Biochemist: The target is the Tol-pal system-associated acyl-CoA thioesterase from Pseudomonadota.

Target sequence: MNPHPPSIHRFPVRVYYEDTDAGGVVYHATYLRYAERARTEALRDAGIPHAELVERCNVMFMVHRAEIDYVRPASLDDHLVVETETLDVRGATVVLRQVVRGPDGICAALRIKLACVAIGGNRPARIPPRWRDALAAMRAEPPAITAGRAGETSTADGMTGG

Starting binder: RDKYEKKLEKVLEKNGEFVKIVENFDELDKFLKDVEKKLKLKSDTPLRLTIFFFPPDNGKGSFSRFILVPVRVRR

Co-folded model of the target and the binder:
Amino acid sequence: MNPHPPSIHRFPVRVYYEDTDAGGVVYHATYLRYAERARTEALRDAGIPHAELVERCNVMFMVHRAEIDYVRPASLDDHLVVETETLDVRGATVVLRQVVRGPDGICAALRIKLACVAIGGNRPARIPPRWRDALAAMRAEPPAITAGRAGETSTADGMTGG
Amino acid sequence: RDKYEKKLEKVLEKNGEFVKIVENFDELDKFLKDVEKKLKLKSDTPLRLTIFFFPPDNGKGSFSRFILVPVRVRR
């Protein structure tokens, strides 16, 4: 039995009219908003809500850097899923991969670097252990070390292969 | 400072790379639409961006200045 199974967080999004430009496709910046909501819900679902971090620990996560590949547009009334996984957790930083997946495949793929900072001063602060540990558990399943599980197709979601 | 930023934007634009400092997501979308117009791209053209977020100068709020480096994905 695996007491700590890896898990990618999934957050459903419906594309509303307000999300789309005059051409009927989702604005580029809206994908950042979807990703932010997904991060908020991932923390909530893991029992480490961002609001509690702010209120009890007087620190917050801020985005330091976002790398975004826009692969194909999403359109009004599409049902999307934002997949979130942790790539790396350090003392004061987190790297996440987020994928916005639509009916025809990946719409956008993001690599997000967060910094934990003190409220009011924006100075780096250590991630409290409860948040650090929960974030570290939000990982994609590692490649099977016991390779040879018959029939399993290990398709790495994301930017590998293009 | 603003003069240096405009000069850098002009050099990168000349090489098919566009950089801009924006203060919110509406400005980001407007910038990307302008890039699409200048390059005569369809709205569904794949793009890659790198965005760096900076804390606000006065320490108020959580908003940051953005530096955008659009990278066209060729097919």

Structural biologist: All structures and binding outcomes here are computed rather than measured, so experiments might tell a different story.

Biochemist: What do K33R, R48F and P56H do to the binder?

Structural biologist: The design ranks worse than the start. Arg33 keeps the salt bridge to target Asp21, but Phe48 trades the one to target Asp69 for packing along Glu67 to Asp69. His56 loses a marginal contact. The missing charge pair may be the cost.

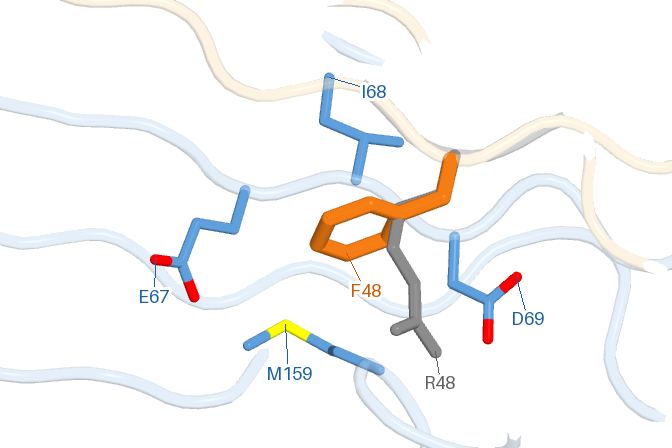
R48F beside target Glu67, Ile68 and Asp69, with the old side chain gray, the new one orange and target residues blue. In every panel, a dashed line is a polar contact in that particular model; some don't hold up in repeat predictions, and the text doesn't count them.

Biochemist: How about D29W, I51Q and F52E?

Structural biologist: Predicted affinity is far lower, with no reliable pose. In the start, helical Asp29 hydrogen-bonds to the backbone of target His28 and Ala29, which tryptophan could hardly mimic. On the binder's strand, Ile51 pairs with target Ala66 and Phe52 lies against target Arg65. Any of these substitutions could be responsible.

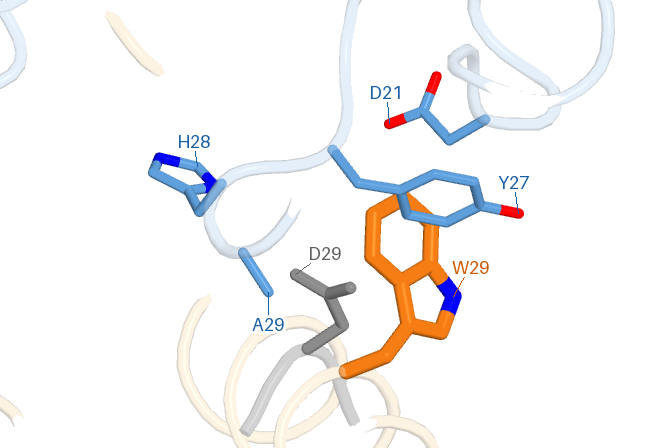
D29W overlaid on the earlier pose, near target Tyr27, His28 and Ala29.

Biochemist: And L32N, R48H and S62Y?

Structural biologist: This ranks far worse, and its placement is uncertain. It gives up the leucine resting on target His28 and the arginine paired with target Asp69, while enlarging a loop serine near target Met60 and Met62. Their effects can't be separated.

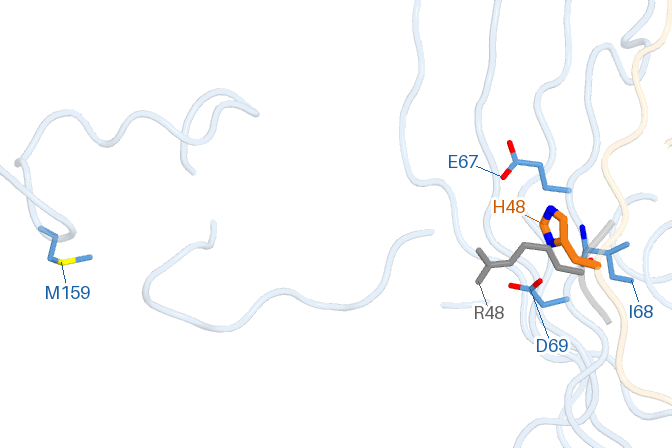
R48H with target Glu67, Ile68 and Asp69.

Biochemist: What happens with F25W, R48Y and T50W?

Structural biologist: Predicted affinity falls steeply, leaving no trustworthy structure. The original Phe25 fits against target Ala29, Leu32 and Arg33, while Thr50 skims the target's strand. Tryptophans may crowd these sites, and the arginine facing target Asp69 is gone again.

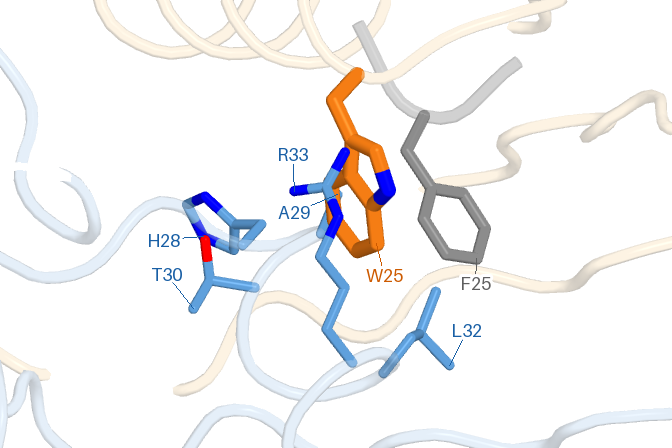
F25W superimposed on the earlier pose, by target Ala29, Leu32 and Arg33.

Biochemist: What about F25Y, D44G and P46N?

Structural biologist: This ranks better and becomes the running best. Tyr25 keeps phenylalanine's partners. Gly44 loosens the contact with target Pro73, and Asn46 only brushes target Tyr70. Elsewhere, binder Glu36 gains a hydrogen bond to target His28, while binder Asp26 loses its salt bridge to target Arg33. Glycine and the removal of proline may let the strand settle, but no substitution can take sole credit.

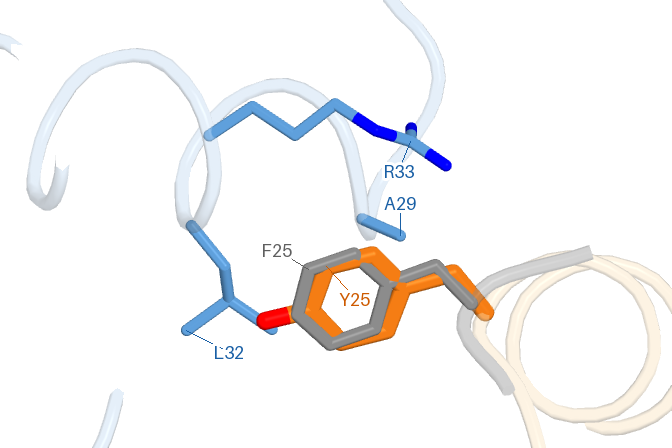
F25Y with target Ala29, Leu32 and Arg33.

Biochemist: On that background, what do L49M, F53E and P56Q give?

Structural biologist: Lower predicted affinity. Met49 preserves leucine's contacts with target Ile68 and Tyr70. Glu53 keeps the backbone bond to target His64 but loses the ring's packing along Val63 to Ala66, and Gln56 drops a backbone bond to target Asn122. Strand pairing without that packing seems insufficient.

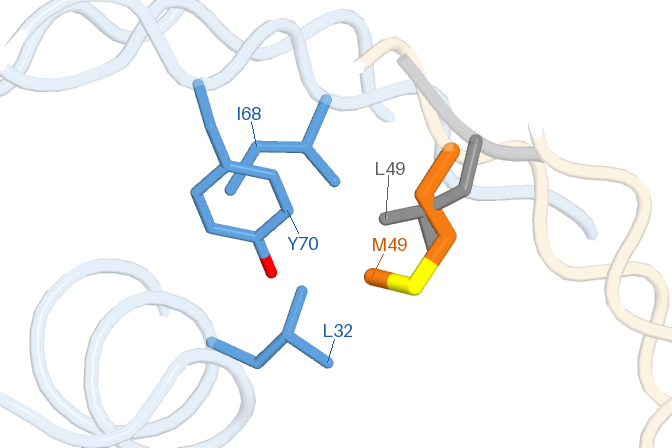
L49M among target Leu32, Ile68 and Tyr70.

Biochemist: How do G44L, I51K and P55K fare?

Structural biologist: Far worse than the running best, with no dependable pose. Ile51 normally touches target Leu32, and Pro55 sits against target Met62 and Asn122. Lysines would bring charge to largely nonpolar contacts, a plausible penalty, though losing the flexible Gly44 could also matter.

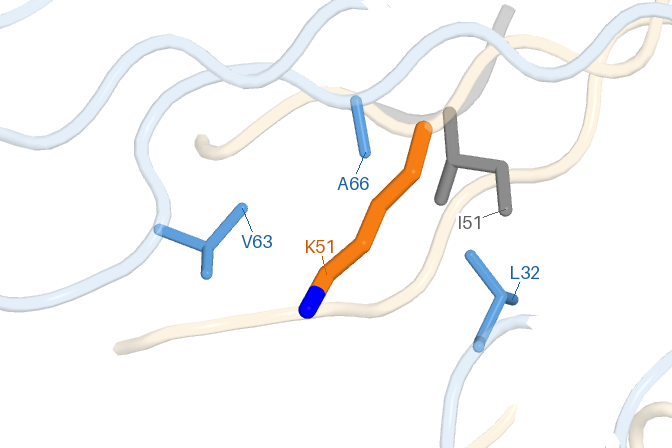
I51K near target Leu32, Val63 and Ala66.

Biochemist: And L28M, D29N and N46D?

Structural biologist: Predicted affinity is higher, making this the running best. Met28 settles against target Ala29 and Leu32, which leucine only grazes. Asn29 retains the hydrogen bonds to the backbone of target His28 and Ala29. Asp46 adds backbone pairing with target Tyr70. Both the snugger helix and the extended pairing could contribute.

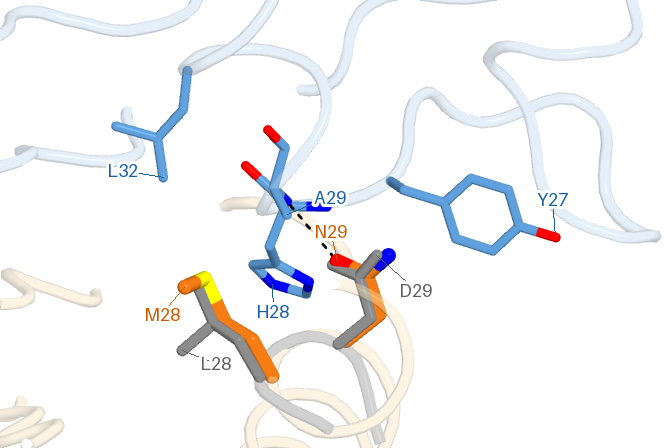
D29N and L28M with target Tyr27, His28, Ala29 and Leu32.

Biochemist: From there, what about M28Y, L32W and F52A?

Structural biologist: The design ranks far worse and cannot be placed reliably. Big rings replace the side chains touching target His28, Ala29 and Leu32, perhaps overfilling that space. Alanine also removes the ring beside target Arg65.

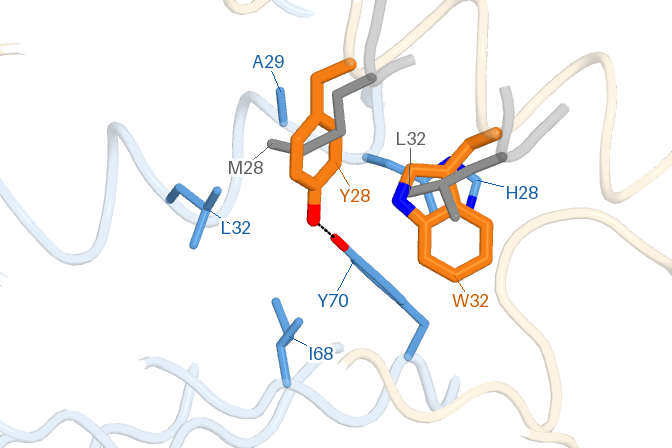
M28Y and L32W near target His28, Ala29, Leu32 and Tyr70.

Biochemist: What comes of Y4R, L32A and K60L?

Structural biologist: Predicted affinity is about the same, so the running best stays. Position 4 remains off the interface, Ala32 still touches target His28, and Leu60 gains contact with target Glu36. Binder position 32 apparently tolerates a smaller nonpolar residue, although gains elsewhere could mask a cost.

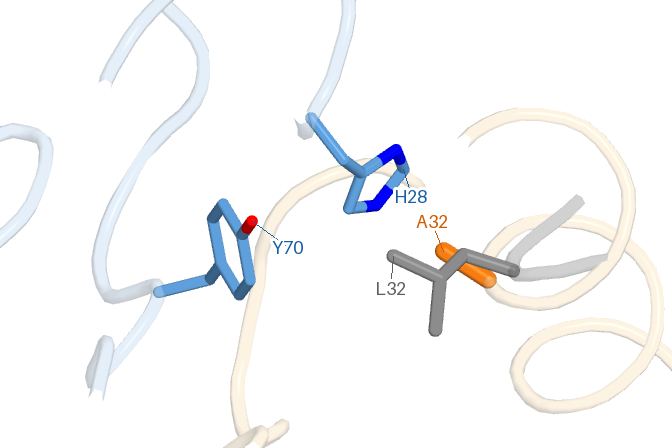
L32A beside target His28 and Tyr70.

Biochemist: And L49A, F53Q and G59S?

Structural biologist: They rank worse. Ala49 and Gln53 keep their backbone bonds but lose the packing against target Tyr70 and Val63 to Ala66, respectively. Ser59 gives up only faint contacts. Again, the strand appears to need its side chains too.

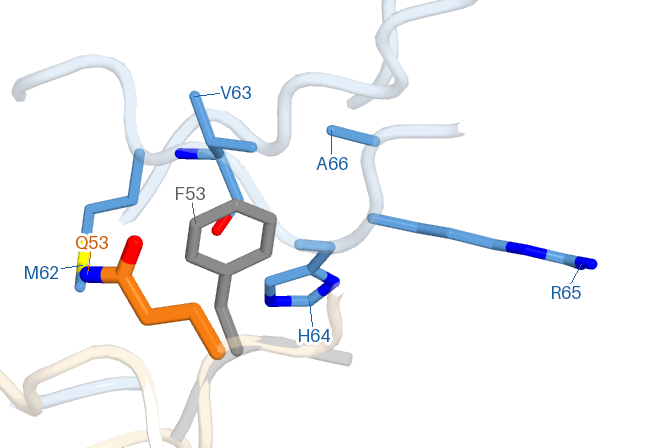
F53Q along target Met62 to Ala66.

Biochemist: What do N29Y, L32Q and T45F do?

Structural biologist: Predicted affinity is much lower, and the pose is unresolved. Tyrosine probably cannot reach the target backbone as the compact Asn29 does. Gln32 makes the contact with target His28 polar, and Phe45 adds bulk where threonine meets target Val71.

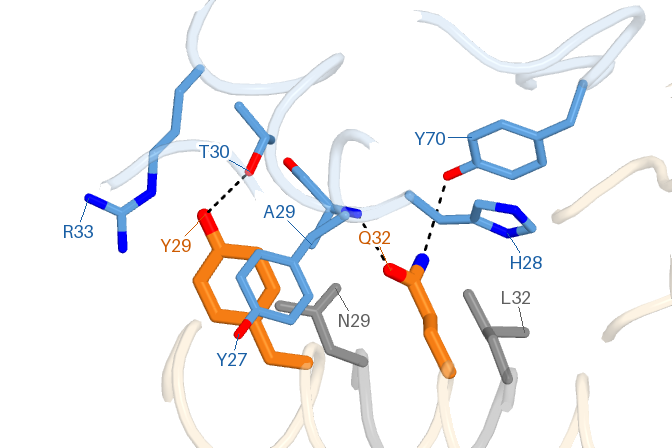
N29Y and L32Q around target Tyr27, His28, Ala29 and Tyr70.

Biochemist: How about N29D, K40G and P55Y?

Structural biologist: The ranking is essentially level, and nothing is carried forward. Asp29 makes the same contacts as asparagine, suggesting either short acceptor suits the target's backbone NH groups. Position 40 stays clear of the target. Tyr55 exchanges contact with target Asn122 for packing and a hydrogen bond at target Val63.

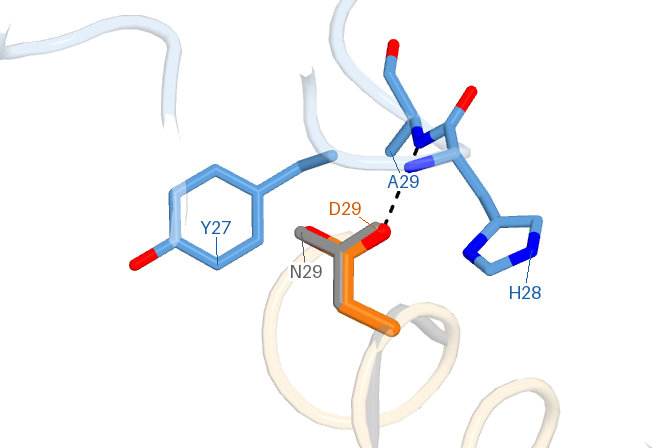
N29D with target Tyr27, His28 and Ala29.

Biochemist: And E36D, L49K and F52Y?

Structural biologist: That ranks far worse. Asp36 still hydrogen-bonds to target His28, but Lys49 loses both the backbone pairing with target Ile68 and the packing against Tyr70. Tyr52 hardly reaches target Arg65. A charge at a nonpolar site may be dislodging the strand, though the tyrosine could share the blame.

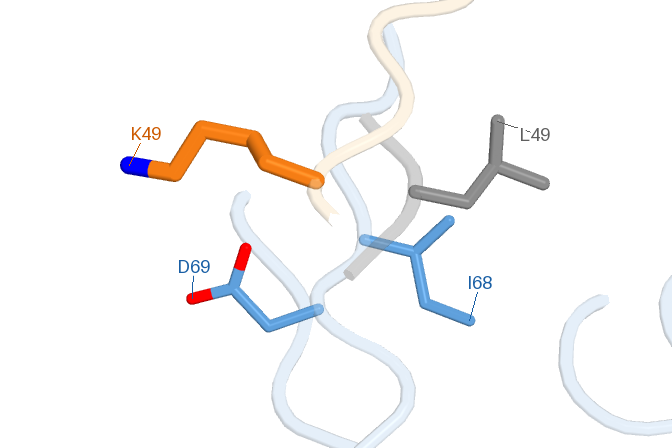
L49K near target Ile68 and Asp69, with the old binder overlaid on the new pose.

Biochemist: What about L49V, F53Y and D57P?

Structural biologist: Predicted affinity hardly changes, so the running best stands. Val49 keeps leucine's pairing and its contact with target Tyr70, while Tyr53 still covers target Val63 to Arg65. Position 57 has no lasting contact either way. Preserving aliphatic and aromatic character seems enough here.

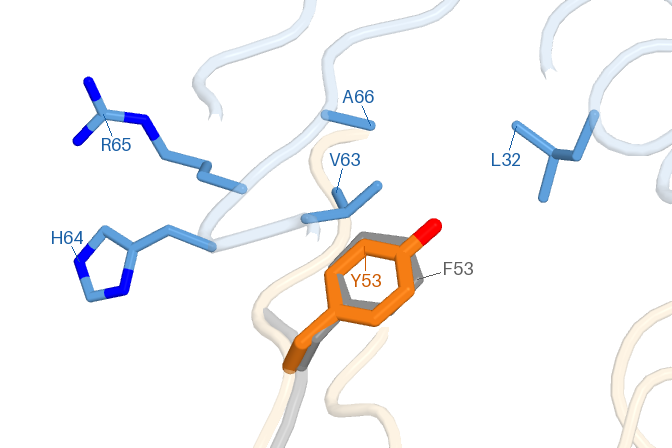
F53Y with target Leu32 and Val63 to Ala66.

Biochemist: How do L32R, L47K and F52W turn out?

Structural biologist: Far lower in predicted affinity, without a credible pose. Positive charges replace the leucine touching target His28 and the one pairing with target Tyr70. Tryptophan also enlarges the ring beside target Arg65. Every design replacing binder Phe52 ranks far worse, but always alongside other substitutions.

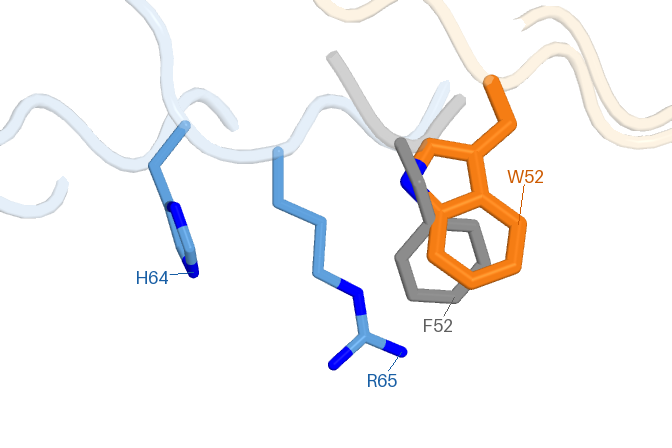
F52W laid onto the earlier pose, beside target His64 and Arg65.

Biochemist: And K33Y, L47F and P55T?

Structural biologist: The design ranks worse. Phe47 keeps its backbone bond and adds packing against target His28 and Tyr70. However, Tyr33 forfeits the salt bridge to target Asp21, and Thr55 keeps target Met62 but loses Asn122. Those losses may outweigh the new packing.

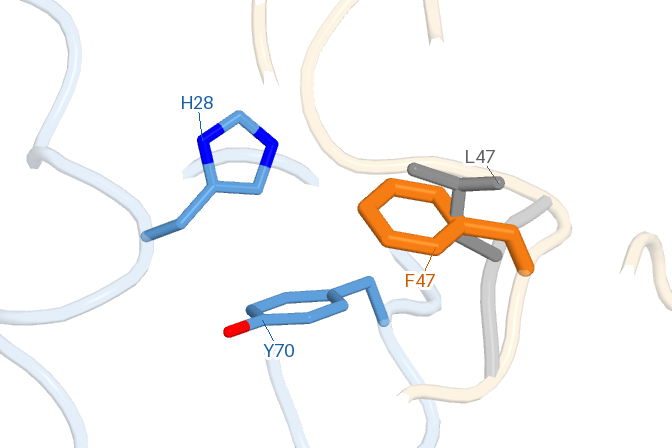
L47F next to target His28 and Tyr70.

Biochemist: What do Y25L, L49F and R75K give?

Structural biologist: A much worse ranking. Leu25 no longer reaches target Leu32. Phe49 keeps its backbone bond but loses contact with target Tyr70, perhaps because the ring fits poorly. Lys75 sheds only a slight contact with target Val71, so the other substitutions are likelier causes.

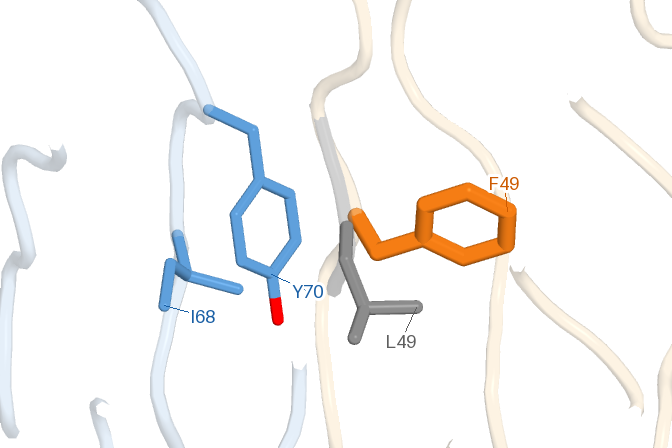
L49F with target Ile68 and Tyr70.

Biochemist: Which design is best overall?

Structural biologist: The one carrying F25Y, L28M, D29N, D44G and P46D, the last by way of asparagine. It ranks far better than the start, and its interface is confidently predicted.

Final binder: RDKYEKKLEKVLEKNGEFVKIVENYDEMNKFLKDVEKKLKLKSGTDLRLTIFFFPPDNGKGSFSRFILVPVRVRR

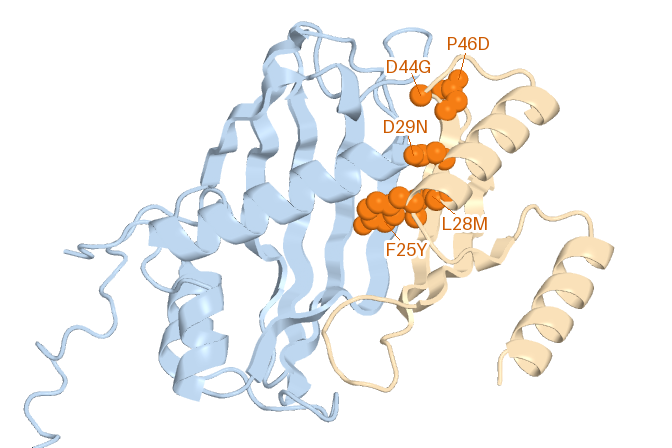
The final complex, with the target pale blue, the binder pale orange and side chains that differ from the start as orange spheres.

Biochemist: So what does this target want from a binder?

Structural biologist: The predictions favor a strand paired with target His64 to Tyr70, plus a helix against target Tyr27 to Arg33. On the binder's strand, they favor Arg48 facing target Asp69, leucine or valine at 49, isoleucine at 51, phenylalanine at 52, and phenylalanine or tyrosine at 53. Gly44 and Asp46 suit the approach to that strand.

On the binder's helix, they favor tyrosine or phenylalanine at 25, methionine at 28, asparagine or aspartate at 29, and leucine or alanine at 32. Lys33 and Glu36 supply polar links to target Asp21 and His28.

They disfavor large rings at binder positions 28, 29 and 32, polar or charged residues at 32, 49 and 51, and losing the ring at 53. Because the substitutions come in groups, these preferences remain inferences.